The target is a PH domain-containing protein from Flavobacteriaceae, and the sequence used here may represent a single domain of it. Its binding site is largely helical and combines hydrophobic side chains with polar and charged ones.

Target sequence: METINVEIHTHDNEVDIAHKINAMELQNWINHLNYIKSEVSNLIVFYNVKSSENRLEQERLTQRFEMIQVDNEVILAQLNKFKASRDAIDECDNMQCDMTFIQEHETCRRMYLFHIDKYRKLKDTFFAALRSKMEELAKYA

Starting design, a 92-residue minibinder: SKKNLSPKQYFKLLKEEIKEALKVFSDPEFVFNISLFALEFFMYALKPQGMTEDEIFELTVEMLEEAFGDKFYNVFPTPQEFKDTYDKYFAN

Computed backbone of the complex, before any changes:
């Protein structure tokens, strides 16, 4: 008779904590990208409510926001796919398995932070353009 | 920005054009996102003019009440809930 030995991989306390922190961080990134998805759509609508005397600048900014939308959807899909794969962490039977998930999380963090930095810079440009547009419109009120 | 306007006069100049643009929209998601964006924009535009965050917040809420009316309160039942939501997305 063959005895089935299931080697129970006991995560040390520090690895379990890391996975828990990473789960919370990943969910926060997903929530933030969902917010950005909605925000960008509504900003494009809002910005284009009135005709701009500088139609080229308005079109160029709209195109930059549309590019951010595409990037946001790609990254959001990747984060949701990774979140789903994390269910397998409970089945890790060695430290290399745990480290694979931790390394993938670091890859996701770098991708997320780079994207957020691009978006924040675009929003700064948009704030300046919007301020100028509102000041110009106010001259004719 | 404008050297001959007080910060409150500058807010008034900016808000009237924004307020009128907002009145054509009623979708709750638009109200949510654009209300938060408006506060972010006025923080950007008015803090360099010497206005405090509390002053900017109060003036922006007044504008959003004028623009969205009950639709604003359907999305943000109290001004404190609006502030808490803003801080969640834009604090630190």
């Amino acid at each position: 008779m063959e005895t089935i030995n299931v080697e129970i991989h006991t995560h040390d306390n520090e690895v379990d904590i890391a996975h828990k922190i990473n789960a919370m961080e990943l969910q926060n990134w997903i929530n933030h990208l969902n917010y950005i998805k909605s925000e960008v759509s509504n900003l494009i609508v809002f910005y284009n409510v009135k005709s701009s005397e500088n139609r080229l600048e308005q079109e160029r900014l709209t195109q930059r926001f549309e590019m951010i939308q595409v990037d946001n959807e790609v990254i959001l899909a990747q984060l949701n796919k990774f979140k789903a794969s994390r269910d397998a962490i409970d089945e890790c039977d060695n430290m290399q398995c745990d480290m694979t998930f931790i390394q993938e999380h670091e890859t996701c963090r770098r991708m997320y932070l780079f994207h957020i930095d691009k978006y924040r810079k675009l929003k700064d440009t948009f704030f300046a353009a919007l301020r100028s547009k509102m000041e110009e419109l106010a001259k004719y009120a | 920005s404008k050297k001959n306007l007080s910060p409150k006069q500058y807010f008034k100049l900016l808000k009237e054009e924004i307020k009128e643009a907002l009145k054509v929209f009623s979708d709750p998601e638009f109200v949510f996102n654009i209300s938060l964006f408006a506060l972010e924009f006025f923080m950007y535009a008015l803090k360099p003019q010497g206005m405090t965050e509390d002053e900017i917040f109060e003036l922006t809420v007044e504008m959003l009440e004028e623009a969205f009316g009950d639709k604003f309160y359907n999305v943000f039942p109290t001004p404190q809930e609006f502030k808490d939501t803003y801080d969640k997305y834009f604090a630190n």

The site lies mainly on two stretches of the target, Asn31 to Lys50 and Arg120 to Ala138. The binder meets them with its first and second helices, while its fifth helix rests against target Tyr35. All structures and binding outcomes described here are computed, and none is measured experimentally.

Candidate 1 changes binder glutamate 29 to glutamine, and the predicted verdict is unchanged binding. In the second helix, either side chain lies against target Ser38 and hydrogen bonds to it, which suggests that this contact needs no negative charge. The starting design remains the best design so far.

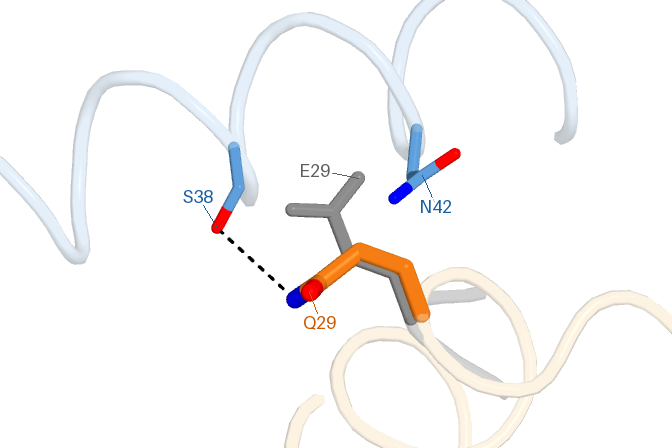
Glutamate 29 to glutamine, with the old side chain in gray, the new one in orange, and target Ser38 and Asn42 in blue. Dashes in these pictures mark polar contacts in a single prediction; the text counts only contacts that most of the models share.

Candidate 2, phenylalanine 41 to aspartate, behaves in the model as a severely compromised binder. Phe41, in the binder's second helix, sits against target Phe127, Leu130 and Arg131, whereas the variant cannot be placed reliably on the target. A short, charged side chain probably cannot cover this largely nonpolar surface, even with an arginine nearby.

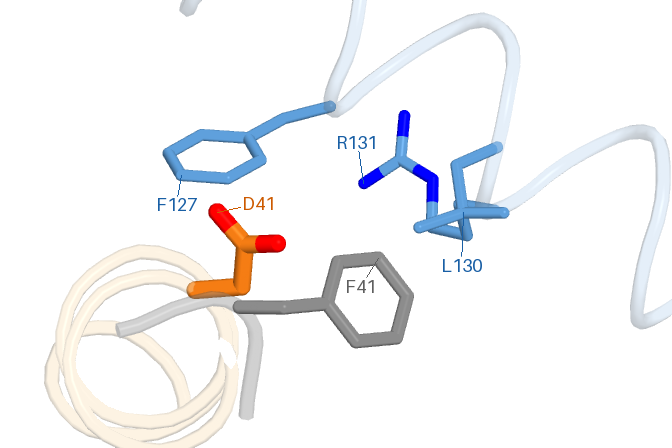
Phenylalanine 41 to aspartate, overlaid on the earlier pose beside target Phe127, Leu130 and Arg131.

With phenylalanine 37 to leucine and phenylalanine 41 to methionine in place, candidate 3 is predicted to fall far short of the best design so far. Binder Phe37 contacts target Leu43, Phe126, Phe127 and Leu130, one helical turn from binder Phe41. Without the two rings, no dependable binding arrangement emerges. Hydrophobicity alone appears insufficient, although neither replacement can be singled out.

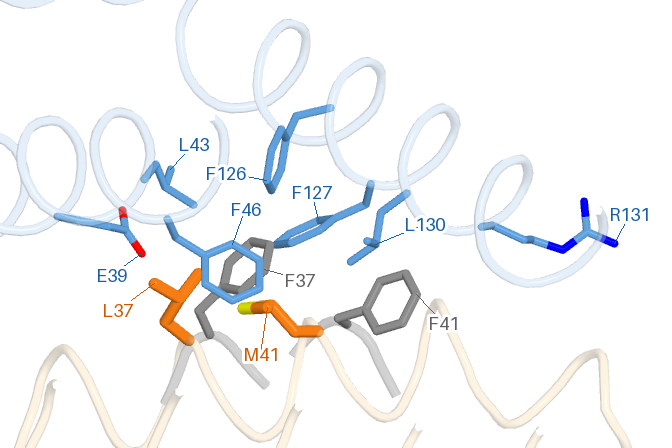
Phenylalanine 37 to leucine and phenylalanine 41 to methionine, near target Leu43, Phe126, Phe127 and Leu130.

In candidate 4, phenylalanine 37 to methionine renders the binder far more potent in predicted binding. Methionine keeps the contacts with target Leu43, Phe126 and Phe127 and exchanges Leu130 for Phe46. Its flexible, unbranched chain may fit among these residues more easily than a rigid ring. This becomes the best design so far.

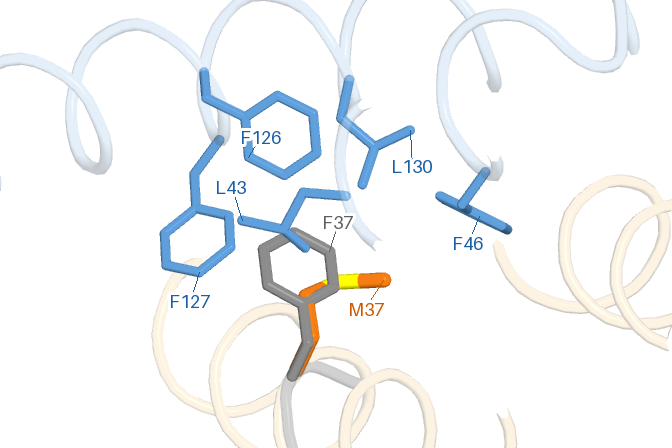
Phenylalanine 37 to methionine, among target Leu43, Phe46, Phe126, Phe127 and Leu130.

For candidate 5, lysine 3 to leucine, the computed verdict is improved binding. Lys3, in the binder's N-terminal loop, has no persistent target contact, and leucine only grazes target Glu135. The benefit may be indirect: binder Leu5 now settles against target Met134 and Glu135, and binder Tyr10 against target Arg131, while binder Tyr10 and Leu13 release Glu135. The replacement is carried forward alongside Met37.

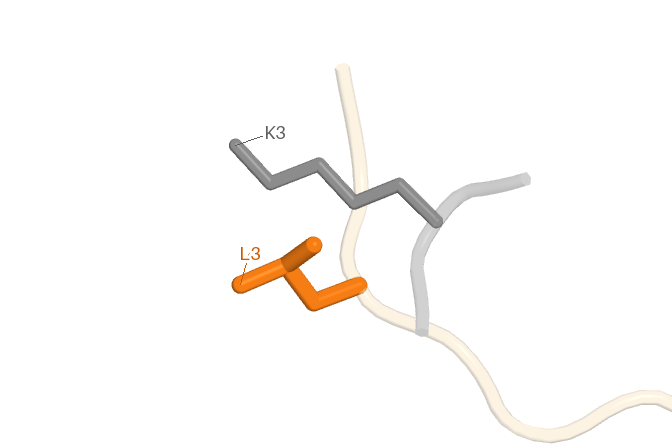
Lysine 3 to leucine, with no target residue close enough to be drawn.

Candidate 6 combines tyrosine 89 to leucine with phenylalanine 90 to tyrosine and is modelled as equivalent to the best design so far. Both fifth-helix positions still touch target Tyr35, and the new tyrosine adds hydrogen bonds to target Tyr35 and Glu39. These may merely repay the cost of displacing water. Neither replacement is kept.

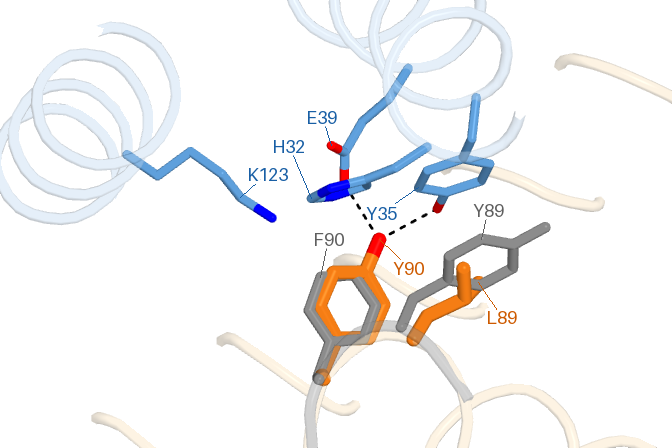
Tyrosine 89 to leucine and phenylalanine 90 to tyrosine, near target His32, Tyr35, Glu39 and Lys123.

With glutamate 29 to serine in place, candidate 7 is expected to match the best design so far. Serine gives up target Ser38 and hydrogen bonds to target Asn42 through both backbone and side chain. One polar attachment seems to substitute for another, and the binder keeps Glu29.

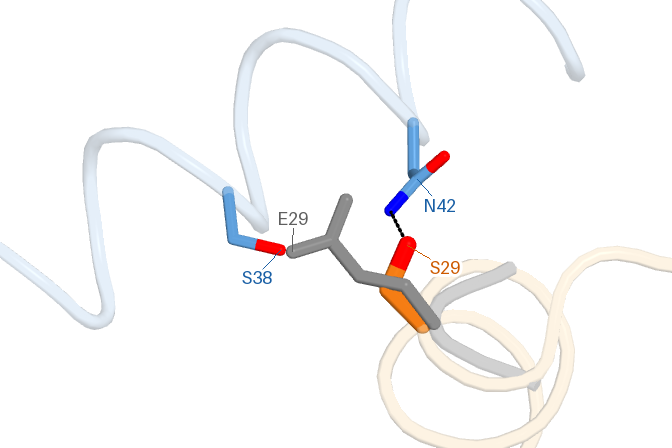
Glutamate 29 to serine, beside target Ser38 and Asn42.

In candidate 8, glutamate 40 to tyrosine renders the binder far less potent in computed binding. Glu40, in the binder's second helix, forms a salt bridge with target Lys123 and leans on Phe127, despite the like charge of target Glu39 nearby. The variant has no reliable bound position. Loss of the salt bridge, crowding by the ring, or both may outweigh any relief from repulsion.

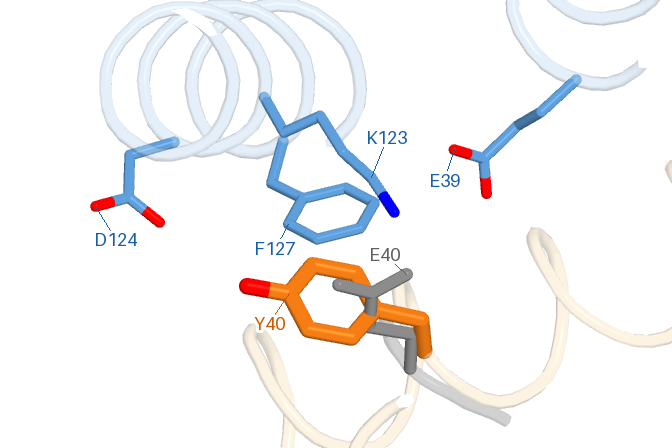
Glutamate 40 to tyrosine, overlaid on the earlier pose beside target Glu39, Lys123, Asp124 and Phe127.

The predicted verdict on candidate 9, leucine 14 to valine, is reduced binding. From the binder's first helix, leucine reaches both target Phe46 and Met134. Valine reaches only Met134, and binder Tyr10 loses its own contact with that residue. The shorter side chain probably leaves this hydrophobic region underfilled.

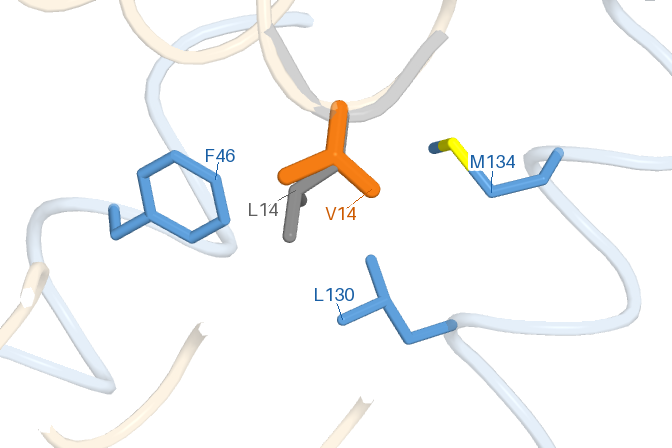
Leucine 14 to valine, near target Phe46, Leu130 and Met134.

Candidate 10 pairs glutamate 29 to serine with phenylalanine 90 to isoleucine and behaves in the model as an improved binder. Serine again trades target Ser38 for hydrogen bonds to Asn42, and binder Asn33 also gains a bond to Asn42. Where phenylalanine rests on target Tyr35, isoleucine only brushes Tyr35 and Glu39. Since serine alone is neutral, isoleucine appears to contribute, by itself or jointly with serine, though its contacts do not show how. Both replacements enter the best design so far.

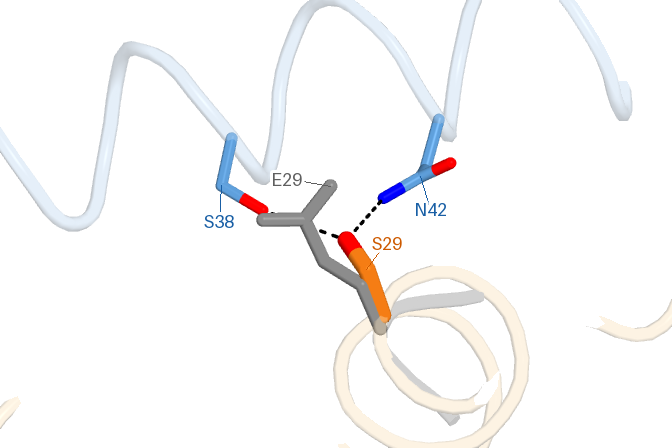
Glutamate 29 to serine, shown with target Ser38 and Asn42.

With alanine 45 to valine and phenylalanine 68 to methionine in place, candidate 11 roughly matches the best design so far in predicted binding. Valine gives the second helix a contact with target Arg131 that alanine lacks, while position 68, in the third helix, makes no lasting target contact in either form. The pair is not retained.

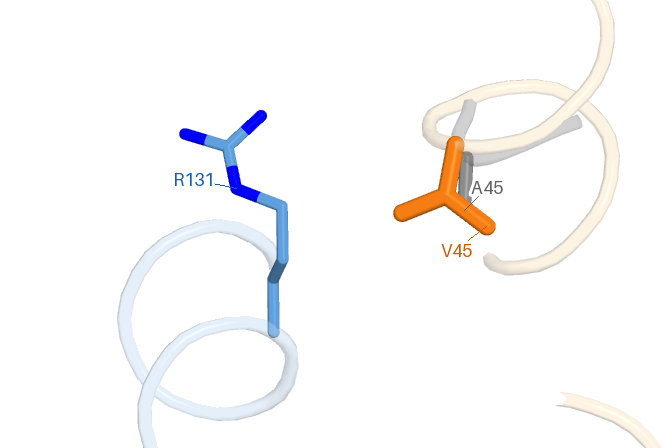
Alanine 45 to valine, beside target Arg131.

In candidate 12, phenylalanine 30 to threonine is predicted to render the binder less potent. The ring, early in the second helix, covers target Asn42, Val45 and Phe46. Threonine reaches only Asn42 and hydrogen bonds to it, while binder Asn33 loses its bond to that residue. The new polar contact apparently cannot compensate for the lost hydrophobic packing.

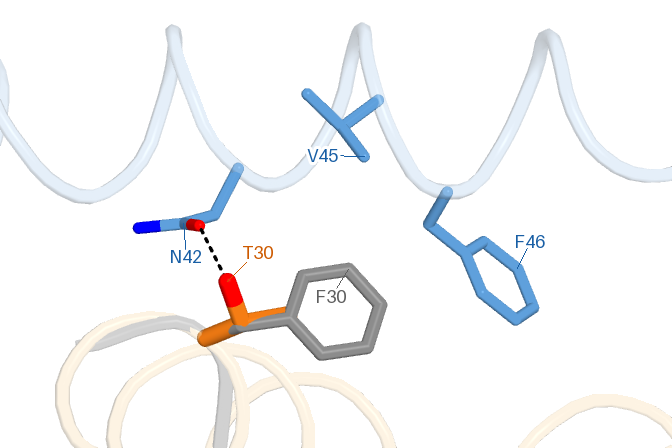
Phenylalanine 30 to threonine, near target Asn42, Val45 and Phe46.

For candidate 13, leucine 14 to arginine, the computed verdict is greatly reduced binding. Leucine lies against target Met134, whereas the arginine variant yields no trustworthy complex. Burying a long, charged side chain here is probably costly. Together with the valine result, this suggests that the position needs both nonpolar character and adequate reach.

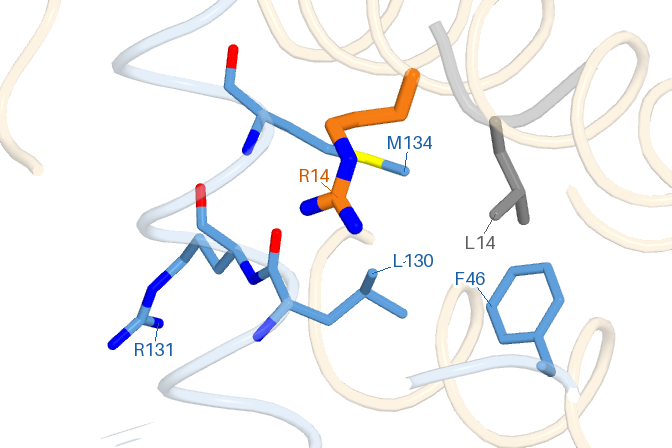
Leucine 14 to arginine, overlaid on the earlier pose beside target Phe46, Leu130, Arg131 and Met134.

Candidate 14, tyrosine 44 to tryptophan, is predicted to bind about as well as the best design so far. The second-helix tyrosine lies against target Phe127 and Arg131 and hydrogen bonds to the latter. Tryptophan loses that bond but keeps the packing and extends it to target Ala128. The exchange appears to be even, and tyrosine stays.

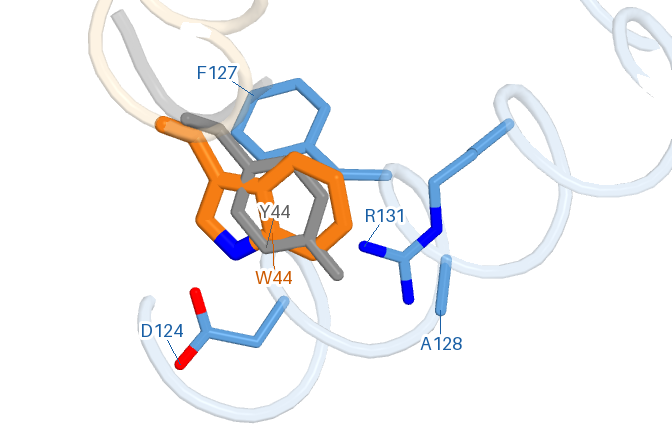
Tyrosine 44 to tryptophan, near target Asp124, Phe127, Ala128 and Arg131.

With phenylalanine 41 to serine in place, candidate 15 is predicted to underperform the best design so far by a wide margin. The ring here spans target Phe127, Leu130, Arg131 and Met134, and with serine the binder's placement becomes uncertain. Because an uncharged residue also fares badly, the aspartate result probably reflects lost nonpolar bulk and cannot be put down to charge alone.

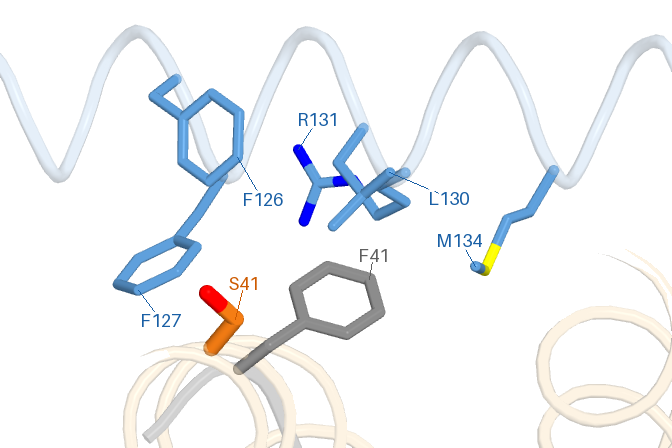
Phenylalanine 41 to serine, overlaid on the earlier pose beside target Phe127, Leu130, Arg131 and Met134.

In candidate 16, leucine 3 to asparagine and tyrosine 44 to tryptophan render the binder neither more nor less potent in the model. Asparagine, like leucine, only skims target Glu135, and tryptophan again exchanges the hydrogen bond to target Arg131 for contact with Ala128. The earlier gain at position 3 may therefore owe more to removing lysine than to adding leucine. Neither replacement is carried forward.

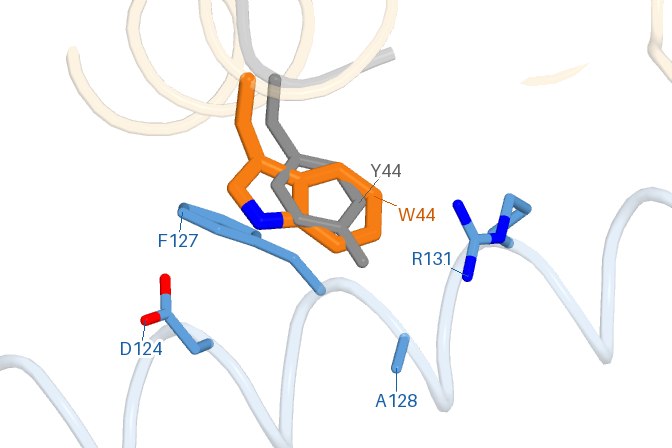
Tyrosine 44 to tryptophan, shown with target Asp124, Phe127, Ala128 and Arg131.

The predicted verdict on candidate 17, leucine 5 to methionine, is unchanged binding. Either side chain reaches from the binder's N-terminal loop to target Met134 and Glu135, consistent with their similar size and hydrophobicity. Leucine is retained.

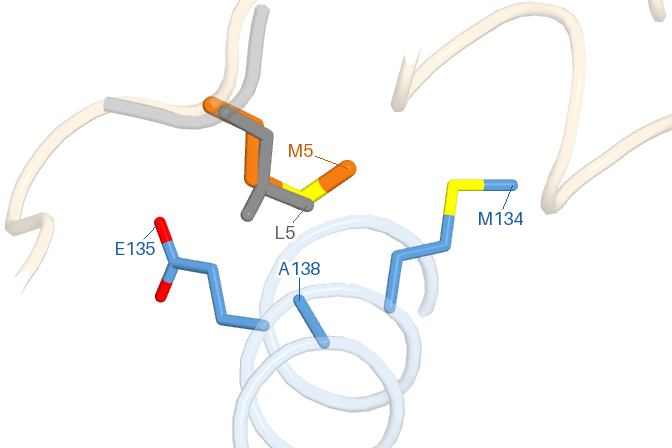
Leucine 5 to methionine, near target Met134, Glu135 and Ala138.

Candidate 18, alanine 21 to leucine with valine 24 to aspartate, behaves in the model much like the best design so far. In the first helix, leucine keeps alanine's contact with target Phe46 and adds Val49. Aspartate loses valine's faint contact with Val49, and binder Ile18 parts from target Phe46. These shifts may offset one another, and the pair is not kept.

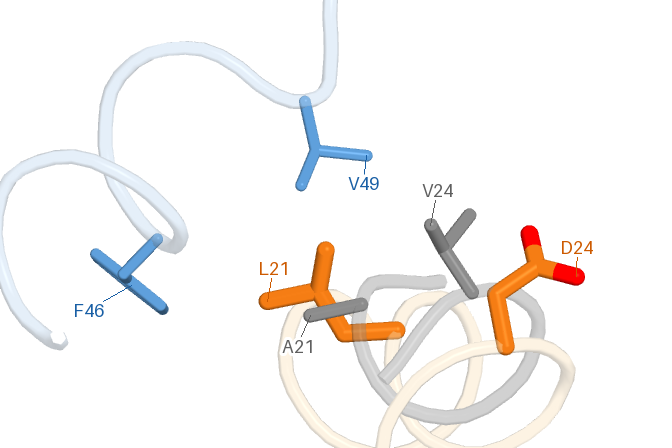
Alanine 21 to leucine and valine 24 to aspartate, beside target Phe46 and Val49.

With valine 24 to leucine in place, candidate 19 is expected to match the best design so far. Both side chains make only glancing contact with target Val49, suggesting a peripheral position where extra length adds little. Valine stays.

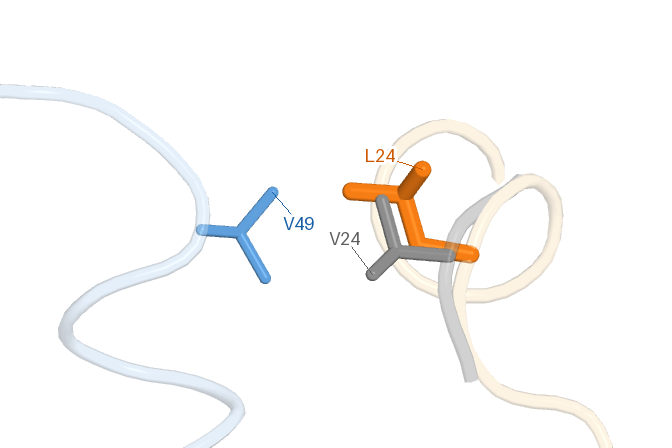
Valine 24 to leucine, beside target Val49.

The best design overall is candidate 10, which carries lysine 3 to leucine, glutamate 29 to serine, phenylalanine 37 to methionine and phenylalanine 90 to isoleucine. Its interface is modelled with confidence, and it is predicted to bind far better than the starting design.

Final sequence: SKLNLSPKQYFKLLKEEIKEALKVFSDPSFVFNISLMALEFFMYALKPQGMTEDEIFELTVEMLEEAFGDKFYNVFPTPQEFKDTYDKYIAN

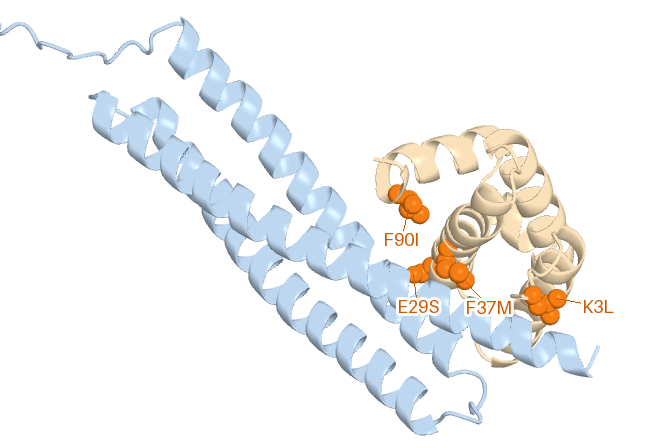
The final complex, with the target in pale blue, the binder in pale orange, and side chains that differ from the start as orange spheres.

The predictions favor a binder that closely covers the target's hydrophobic surface around Leu43, Phe46, Phe126, Phe127, Leu130 and Met134. On the binder, this means flexible methionine at position 37, phenylalanine at 30 and 41, and leucine at 14. Beside this core, they favor glutamate at 40, paired with target Lys123, and accept tyrosine or tryptophan at 44. They also prefer leucine to lysine at 3, and favor serine at 29, bonded to target Asn42, when it accompanies isoleucine at 90. Binder positions 5 and 24 tolerate conservative replacements.

The predictions disfavor small or polar side chains at binder positions 30 and 41, a shorter or charged one at 14, tyrosine at 40, and leucine at 37 combined with methionine at 41. Extra contacts at the edge of the site do not by themselves ensure stronger predicted binding.